# Fitting a helical minibinder to a DUF1801 protein

How does a binder cover a surface that is partly oily and partly charged? Burying nonpolar groups is generally favorable, but polar groups stripped of water need new partners. This site on a DUF1801 domain-containing protein from a Microbacteriaceae bacterium mixes both kinds, mostly on loops and strands.

Target sequence: MRKLERDEAELYFDLIPKSQAEVLLDLRARLVKLAKAEEDLIISYQLPTIRVEGKNFLAFAAWKDFYSIYLLSGRLGEFIADELTQGDLDKSTLRFAWNERVTDKTLKLLIKAKKEELAAKAR

Starting 87-residue binder: MSAYERGIDFRYDRMFELDEEVEEGRIDTPRFERAFALFREYQYALREAKRLIRAAPDEAAVEAEVAEIIREPAERLDRAIDELERQ

Predicted starting complex, target first:
Amino acid sequence: MRKLERDEAELYFDLIPKSQAEVLLDLRARLVKLAKAEEDLIISYQLPTIRVEGKNFLAFAAWKDFYSIYLLSGRLGEFIADELTQGDLDKSTLRFAWNERVTDKTLKLLIKAKKEELAAKAR
Amino acid sequence: MSAYERGIDFRYDRMFELDEEVEEGRIDTPRFERAFALFREYQYALREAKRLIRAAPDEAAVEAEVAEIIREPAERLDRAIDELERQ
């Protein structure tokens, strides 16, 4: 089921304004590179989702007034809140205005925190 | 924030979290699948709302229609999530 959602991921970007798609495709490319993901943009729940080592790692979405990065964790936001320098954190969703580009510094923070969370759960 | 955007992040965050609970064996798979079906209906309502807004001269012209399109799918989904979490 989830493997068949890859085509839906490409359709996702077709259904949003081109300027928004450009922001999210840039985000995707940077996340894949920085997280060393399996490169695949996999749709979970019809949202573009980055997977690492066979698990949902981070997801993201375009909305009309903002875009969101979903941390896929009930508590990860609490652990990174004091280190974040951009975005609007609400529990485990990080929101950005469309004119606010997520920096590589922020992405590396999210990736490091997420990898540490997954490593802790595996123990 | 547009009317249809209210609660989107909450609902997506909840579904991702519940999916993890199913993968870890803490939630019954058939009950999750029922909630997921309602989530798909909510997603289709969001797509319809986006298309209506895109076609309109401005968002205000279709605000009431968009809210109506979203209301029932969102309420049904919220109830299903609440019932699942009461386990």
């Amino acid at each position: 089921m989830r493997k068949l959602e890859r085509d839906e991921a490409e359709l996702y970007f077709d259904l949003i304004p081109k300027s928004q798609a450009e922001v999210l495709l840039d985000l995707r490319a940077r996340l894949v590179k920085l997280a060393k993901a399996e490169e695949d943009l996999i749709i979970s729940y019809q949202l573009p989702t980055i997977r690492v080592e066979g698990k949902n790692f981070l997801a993201f979405a375009a909305w009309k007034d903002f875009y969101s990065i979903y941390l896929l964790s009930g508590r990860l936001g609490e652990f990174i809140a004091d280190e974040l320098t951009q975005g609007d954190l609400d529990k485990s969703t990080l929101r950005f205005a469309w004119n606010e580009r997520v920096t590589d510094k922020t992405l590396k923070l999210l990736i490091k925190a997420k990898k540490e969370e997954l490593a802790a759960k595996a123990r | 924030m547009s009317a249809y955007e209210r609660g989107i992040d909450f609902r997506y965050d909840r579904m991702f979290e519940l999916d993890e609970e199913v993968e870890e064996g803490r939630i019954d798979t058939p009950r999750f699948e029922r909630a997921f079906a309602l989530f798909r209906e909510y997603q289709y309502a969001l797509r319809e709302a986006k298309r209506l807004i895109r076609a309109a001269p401005d968002e205000a012209a279709v605000e009431a229609e968009v809210a109506e399109i979203i209301r029932e799918p969102a309420e049904r989904l919220d109830r299903a999530i609440d019932e699942l979490e009461r386990q």

Every structure and outcome here is a model's prediction, and none comes from an experiment. Each design makes two changes to the parent sequence, the best binder so far, and only a design that improves on it replaces it.

## Isoleucine 8 to tryptophan, glutamate 20 to aspartate

Where does this design stand relative to the parent sequence?

Result: Behind it in predicted binding.

On the binder's first helix, Ile8 rests against target Trp63, and Glu20 pairs with target Lys121. The variant cannot be placed reliably, so contacts do not reveal which change hurts.

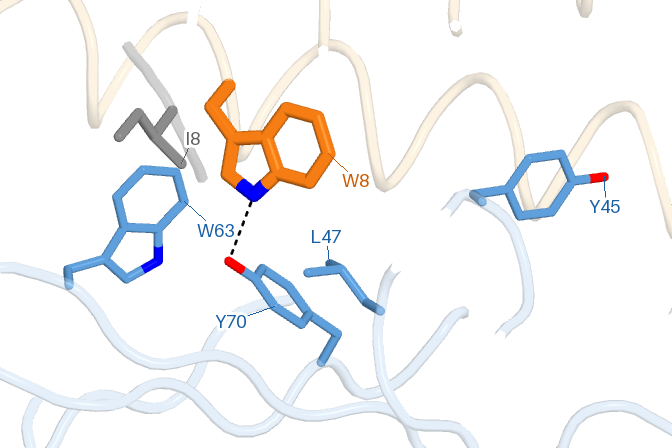
Isoleucine 8 (gray) to tryptophan (orange), with target Tyr45, Leu47, Trp63 and Tyr70 (blue). Throughout, dashed lines are the polar contacts of just the one model drawn; the description keeps to bonds found in a majority of the models.

## Phenylalanine 36 to methionine, glutamine 43 to arginine

Suppose the second helix takes these changes. What happens to binding?

Result: It is predicted to weaken.

Binder Phe36 lies against target Tyr45, whose backbone hydrogen-bonds to binder Gln43. Both replacements are flexible and might loosen that hold, but no dependable complex emerges.

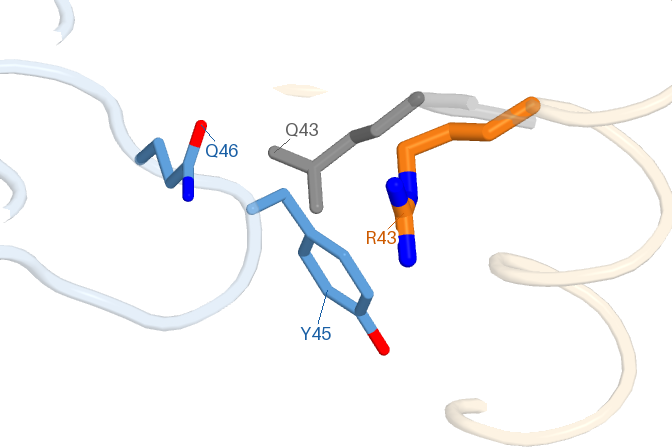
Glutamine 43 to arginine, with target Tyr45 and Gln46.

## Aspartate 9 to methionine, arginine 40 to phenylalanine

Good idea or bad idea for binding?

Result: Bad idea; predicted binding drops.

Binder Asp9 hydrogen-bonds to target Trp63, Ser68 and Tyr70 and forms a salt bridge with Arg95, while binder Arg40 only grazes target Gln46. The new arrangement is uncertain, but methionine's inability to replace those polar bonds is a likely cause.

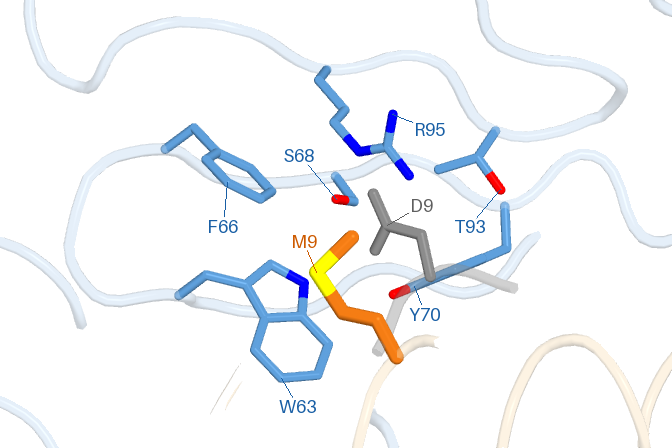
Aspartate 9 to methionine, with target Trp63, Ser68, Tyr70 and Arg95.

## Glutamate 5 to lysine, phenylalanine 36 to tyrosine

Do these changes mature affinity?

Result: No, they erode predicted affinity.

Binder Glu5 hydrogen-bonds to the backbone of target Lys64 and Asp65. Lysine reverses its charge, while tyrosine adds a hydroxyl to the ring beside target Tyr45. Without a trustworthy pose, the cause stays open.

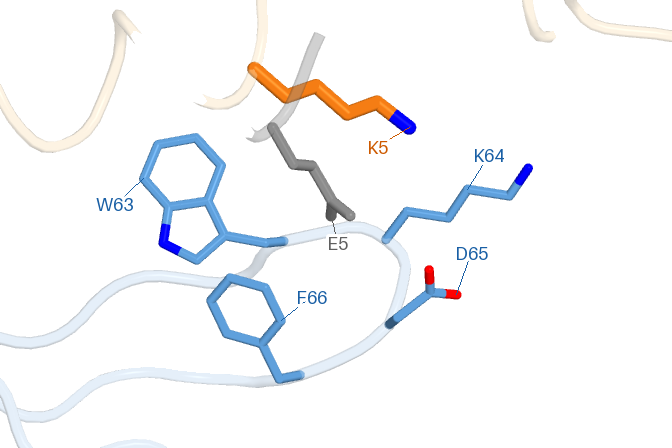
Glutamate 5 to lysine, with target Trp63, Lys64, Asp65 and Phe66.

## Phenylalanine 10 to threonine, aspartate 13 to glycine

How does this design compare with the parent sequence?

Result: Ahead in predicted binding, so both changes carry forward.

Binder Phe10 has no steady partner, whereas Thr10 hydrogen-bonds to target Arg95. Gly13, like the aspartate before it, only brushes the target, but its small size may let the helix settle: binder Glu17 gains a hydrogen bond to target Ser92. Either change could be responsible.

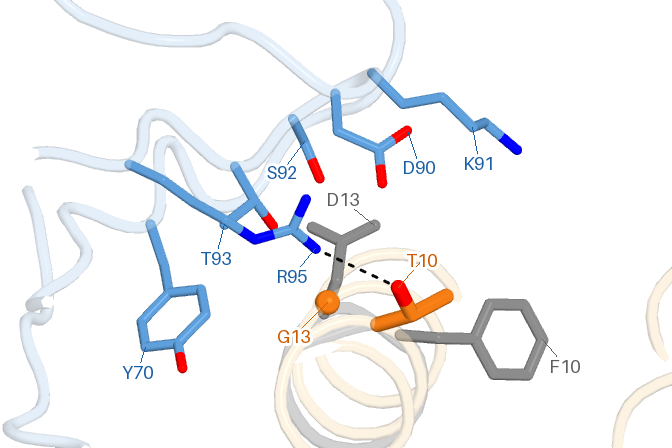
Phenylalanine 10 to threonine and aspartate 13 to glycine, with target Ser92, Thr93 and Arg95.

## Tyrosine 12 to aspartate, methionine 15 to leucine

Suppose both are introduced. How does binding respond?

Result: It is expected to weaken greatly.

Binder Tyr12 nestles among target Tyr45, Leu47, Trp63 and Tyr70, and binder Met15 also meets Tyr45. The variant finds no convincing placement, plausibly because a short, charged side chain suits this nonpolar patch poorly.

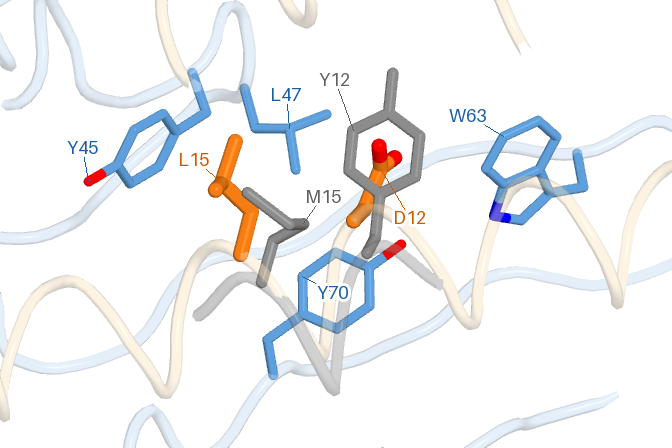
Tyrosine 12 to aspartate and methionine 15 to leucine, with target Tyr45, Leu47, Trp63 and Tyr70.

## Aspartate 9 to tryptophan, glutamate 17 to leucine

Is this pair a good idea?

Result: No, modelled binding drops sharply.

Tryptophan puts a bulky ring into binder Asp9's polar network, and leucine's side chain cannot keep Glu17's hydrogen bond to target Ser92. Both losses may matter, though the new contacts are unresolved.

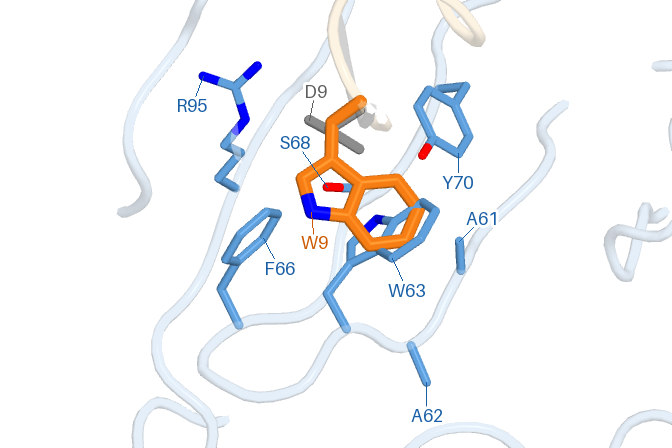
Aspartate 9 to tryptophan, laid onto the parent's pose, with target Trp63, Ser68, Tyr70 and Arg95.

## Aspartate 9 to asparagine, glutamate 23 to serine

Would this count as affinity maturation?

Result: No, computed affinity erodes badly.

Asparagine keeps aspartate's size without its charge, which suggests that the salt bridge to target Arg95 matters. However, binder Glu23, which bonds to the backbone of target Met1, is also replaced, and the variant has no reliable pose.

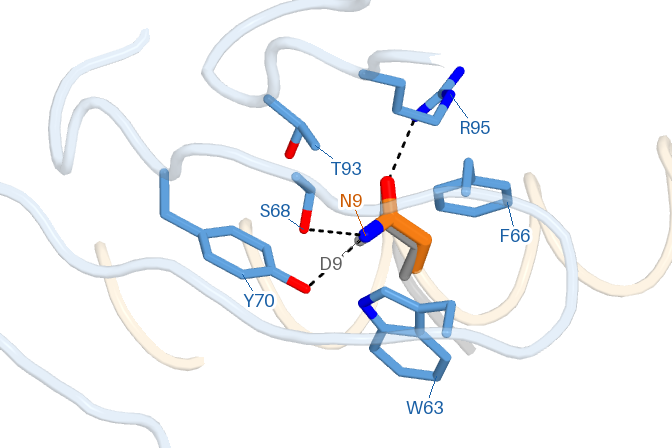
Aspartate 9 to asparagine, with target Trp63, Ser68, Tyr70 and Arg95.

## Methionine 15 to phenylalanine, phenylalanine 16 to tyrosine

Where does this design fall against the parent sequence?

Result: Behind it in predicted binding.

Binder Phe15 still meets target Tyr45, and binder Tyr16 keeps most of Phe16's neighbors, including target Leu47, Tyr70 and Leu72. The contacts explain little, though burying a hydroxyl may be costly.

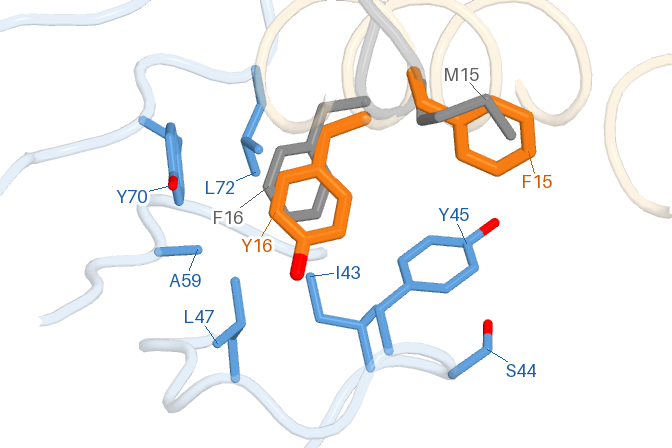
Methionine 15 to phenylalanine and phenylalanine 16 to tyrosine, with target Tyr45, Leu47 and Leu72.

## Glutamate 5 to arginine, glutamate 24 to alanine

Suppose these acids are replaced. What happens?

Result: Probably little change in predicted binding.

Binder Arg5 loses glutamate's backbone bonds and sits near the like-charged target Lys64, while binder Ala24 releases target Lys121. New contacts between binder Arg6 and target Arg95 may compensate. The parent sequence stays.

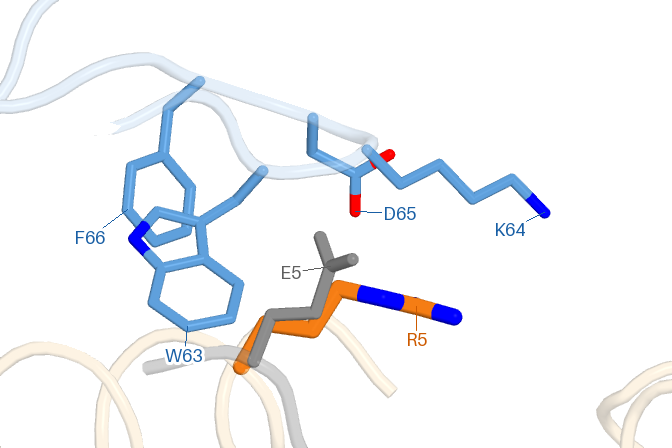
Glutamate 5 to arginine, with target Lys64, Asp65 and Phe66.

## Aspartate 9 to glutamate, phenylalanine 32 to methionine

Good or bad for binding?

Result: Bad; predicted binding drops.

Binder Glu9 keeps the salt bridge to target Arg95 and the hydrogen bond to Ser68 but loses the one to Trp63, so its extra length may fit poorly. Binder position 32 gives up only a faint touch on target Tyr45.

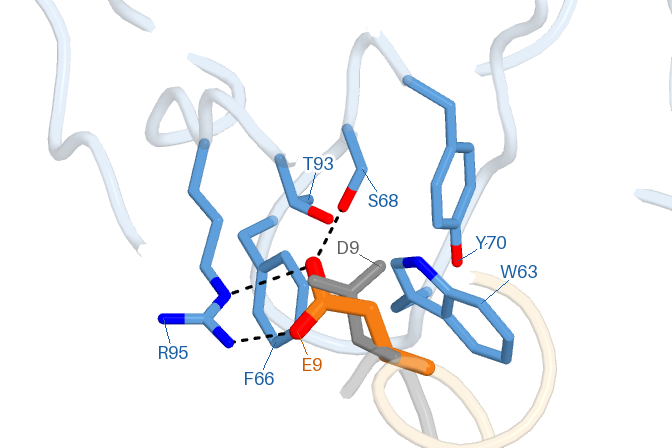
Aspartate 9 to glutamate, with target Trp63, Ser68, Tyr70 and Arg95.

## Tyrosine 12 to valine, glutamate 17 to leucine

Are these affinity-maturing changes?

Result: No, modelled affinity erodes.

Binder Val12 reaches target Trp63 and Tyr70 but no longer Tyr45 or Leu47, suggesting it is too small. Binder Leu17 lies against target Ser73 and Gly74 and forfeits the hydrogen bond to Ser92, which may also contribute.

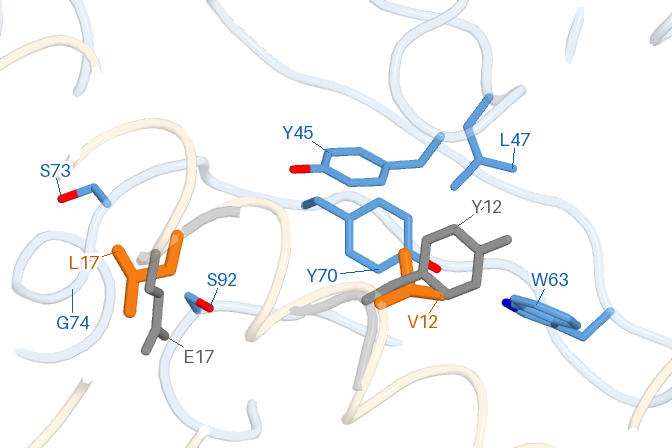
Tyrosine 12 to valine and glutamate 17 to leucine, with target Tyr45, Leu47, Trp63 and Ser92.

## Aspartate 9 to tryptophan, arginine 40 to valine

Where does this pairing stand against the parent sequence?

Result: Far behind in predicted binding.

No clear pose emerges. Binder Arg40 only skims target Gln46, so suspicion again falls on tryptophan displacing the binder's Asp9.

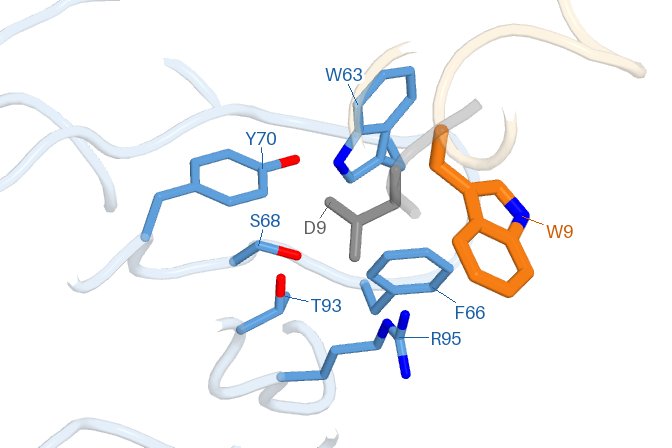
Aspartate 9 to tryptophan, with target Trp63, Phe66, Tyr70 and Arg95.

## Glutamate 20 to aspartate, glutamine 43 to glutamate

Suppose the binder takes these changes. What follows?

Result: Binding is predicted to improve, and both carry forward.

Like glutamate, binder Asp20 touches target Ser73 and pairs with Lys121 near the like-charged Glu117. Binder Glu43 loses glutamine's bond to the backbone of target Tyr45. These contacts do not explain the gain.

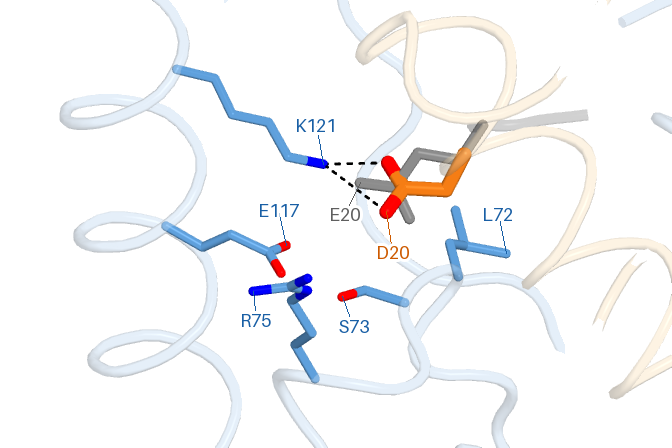
Glutamate 20 to aspartate, with target Ser73, Glu117 and Lys121.

## Methionine 1 to proline, aspartate 19 to serine

Good idea or bad idea?

Result: Good idea; predicted affinity rises, and both changes are kept.

Binder Pro1 rests on target Phe66, where the parent's methionine has no steady contact, while binder Ser19 gives up aspartate's contact with target Met1. Binder Ser2 gains a backbone hydrogen bond to target Asp65, and binder Glu21 a salt bridge to target Arg75. Rigid proline may steady the chain's end, though neither change is tested alone.

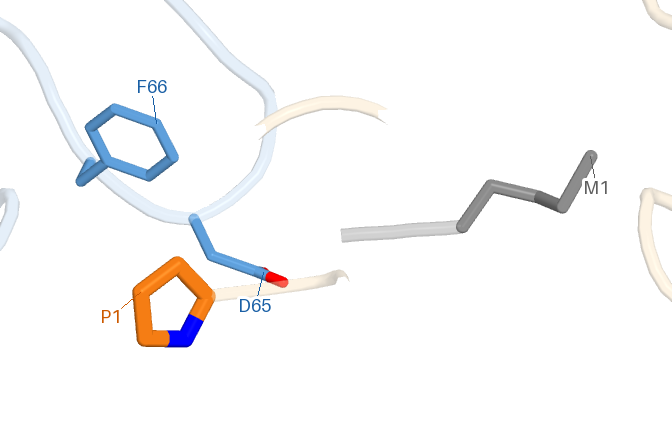
Methionine 1 to proline, with the parent laid onto the variant's pose beside target Asp65 and Phe66.

## Phenylalanine 16 to leucine, arginine 40 to glutamate

Does this design mature affinity?

Result: No, predicted affinity falls steeply.

Binder Phe16 spans target Ile43, Tyr45, Leu47, Tyr70 and Leu72; leucine loses Ile43 and Leu47. Binder position 40 has no steady contact either way, so reduced packing is the likelier cause.

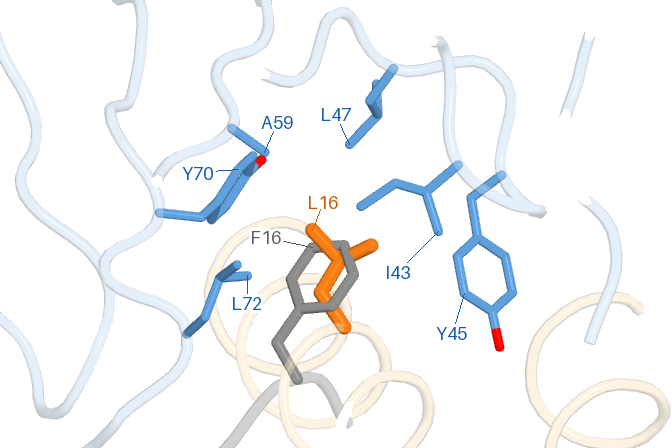
Phenylalanine 16 to leucine, with target Ile43, Tyr45, Leu47, Tyr70 and Leu72.

## Arginine 14 to aspartate, phenylalanine 16 to leucine

How does this design stand beside the parent sequence?

Result: Far behind in computed binding.

Binder Asp14 trades arginine's salt bridge with target Asp90 for one with Lys91. Binder Leu16 again misses target Ile43, and the pose shifts. The repeated setback points toward the lost ring without isolating it.

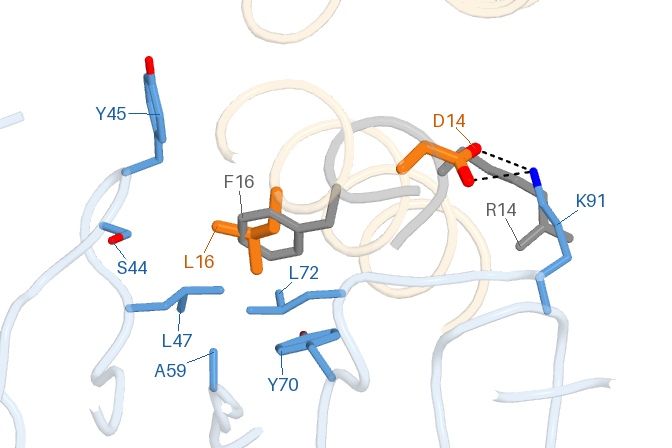
Arginine 14 to aspartate and phenylalanine 16 to leucine, with target Tyr45, Leu47, Leu72 and Lys91.

## What this target wants from a binder

The best design combines phenylalanine 10 to threonine, aspartate 13 to glycine, glutamate 20 to aspartate, glutamine 43 to glutamate, methionine 1 to proline and aspartate 19 to serine. It is predicted to bind far better than the starting binder, with a confidently modelled interface.

Final sequence: PSAYERGIDTRYGRMFELSDEVEEGRIDTPRFERAFALFREYEYALREAKRLIRAAPDEAAVEAEVAEIIREPAERLDRAIDELERQ

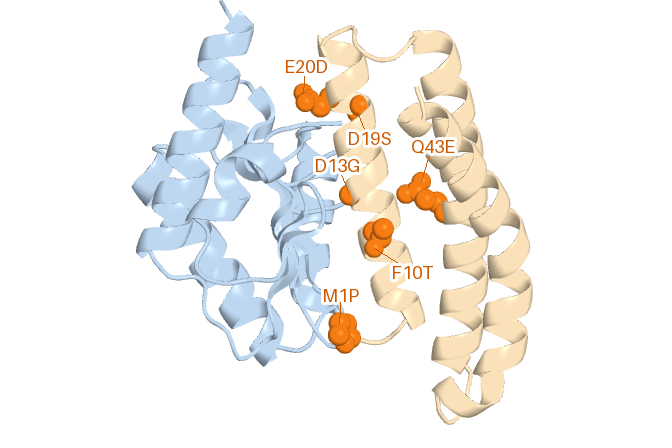
The final complex, with the target pale blue, the binder pale orange and side chains that differ from the start as orange spheres.

The predictions favor an interface carried by the binder's first helix. Position 9 calls for a short acid to engage target Trp63, Ser68, Tyr70 and Arg95. Binder Tyr12 and Phe16 supply aromatic rings for the patch around target Tyr45, Leu47 and Tyr70, supported by Phe36 and Phe39 from the binder's second helix.

Around this core, the favored binder has proline at 1, small residues at 10, 13 and 19, and acids at 20 and 21 facing target Lys121 and Arg75. Since the changes come in pairs, each preference is an inference. The predictions chiefly advise against neutralizing or enlarging binder Asp9, and against trading the rings at 12 and 16 for smaller side chains.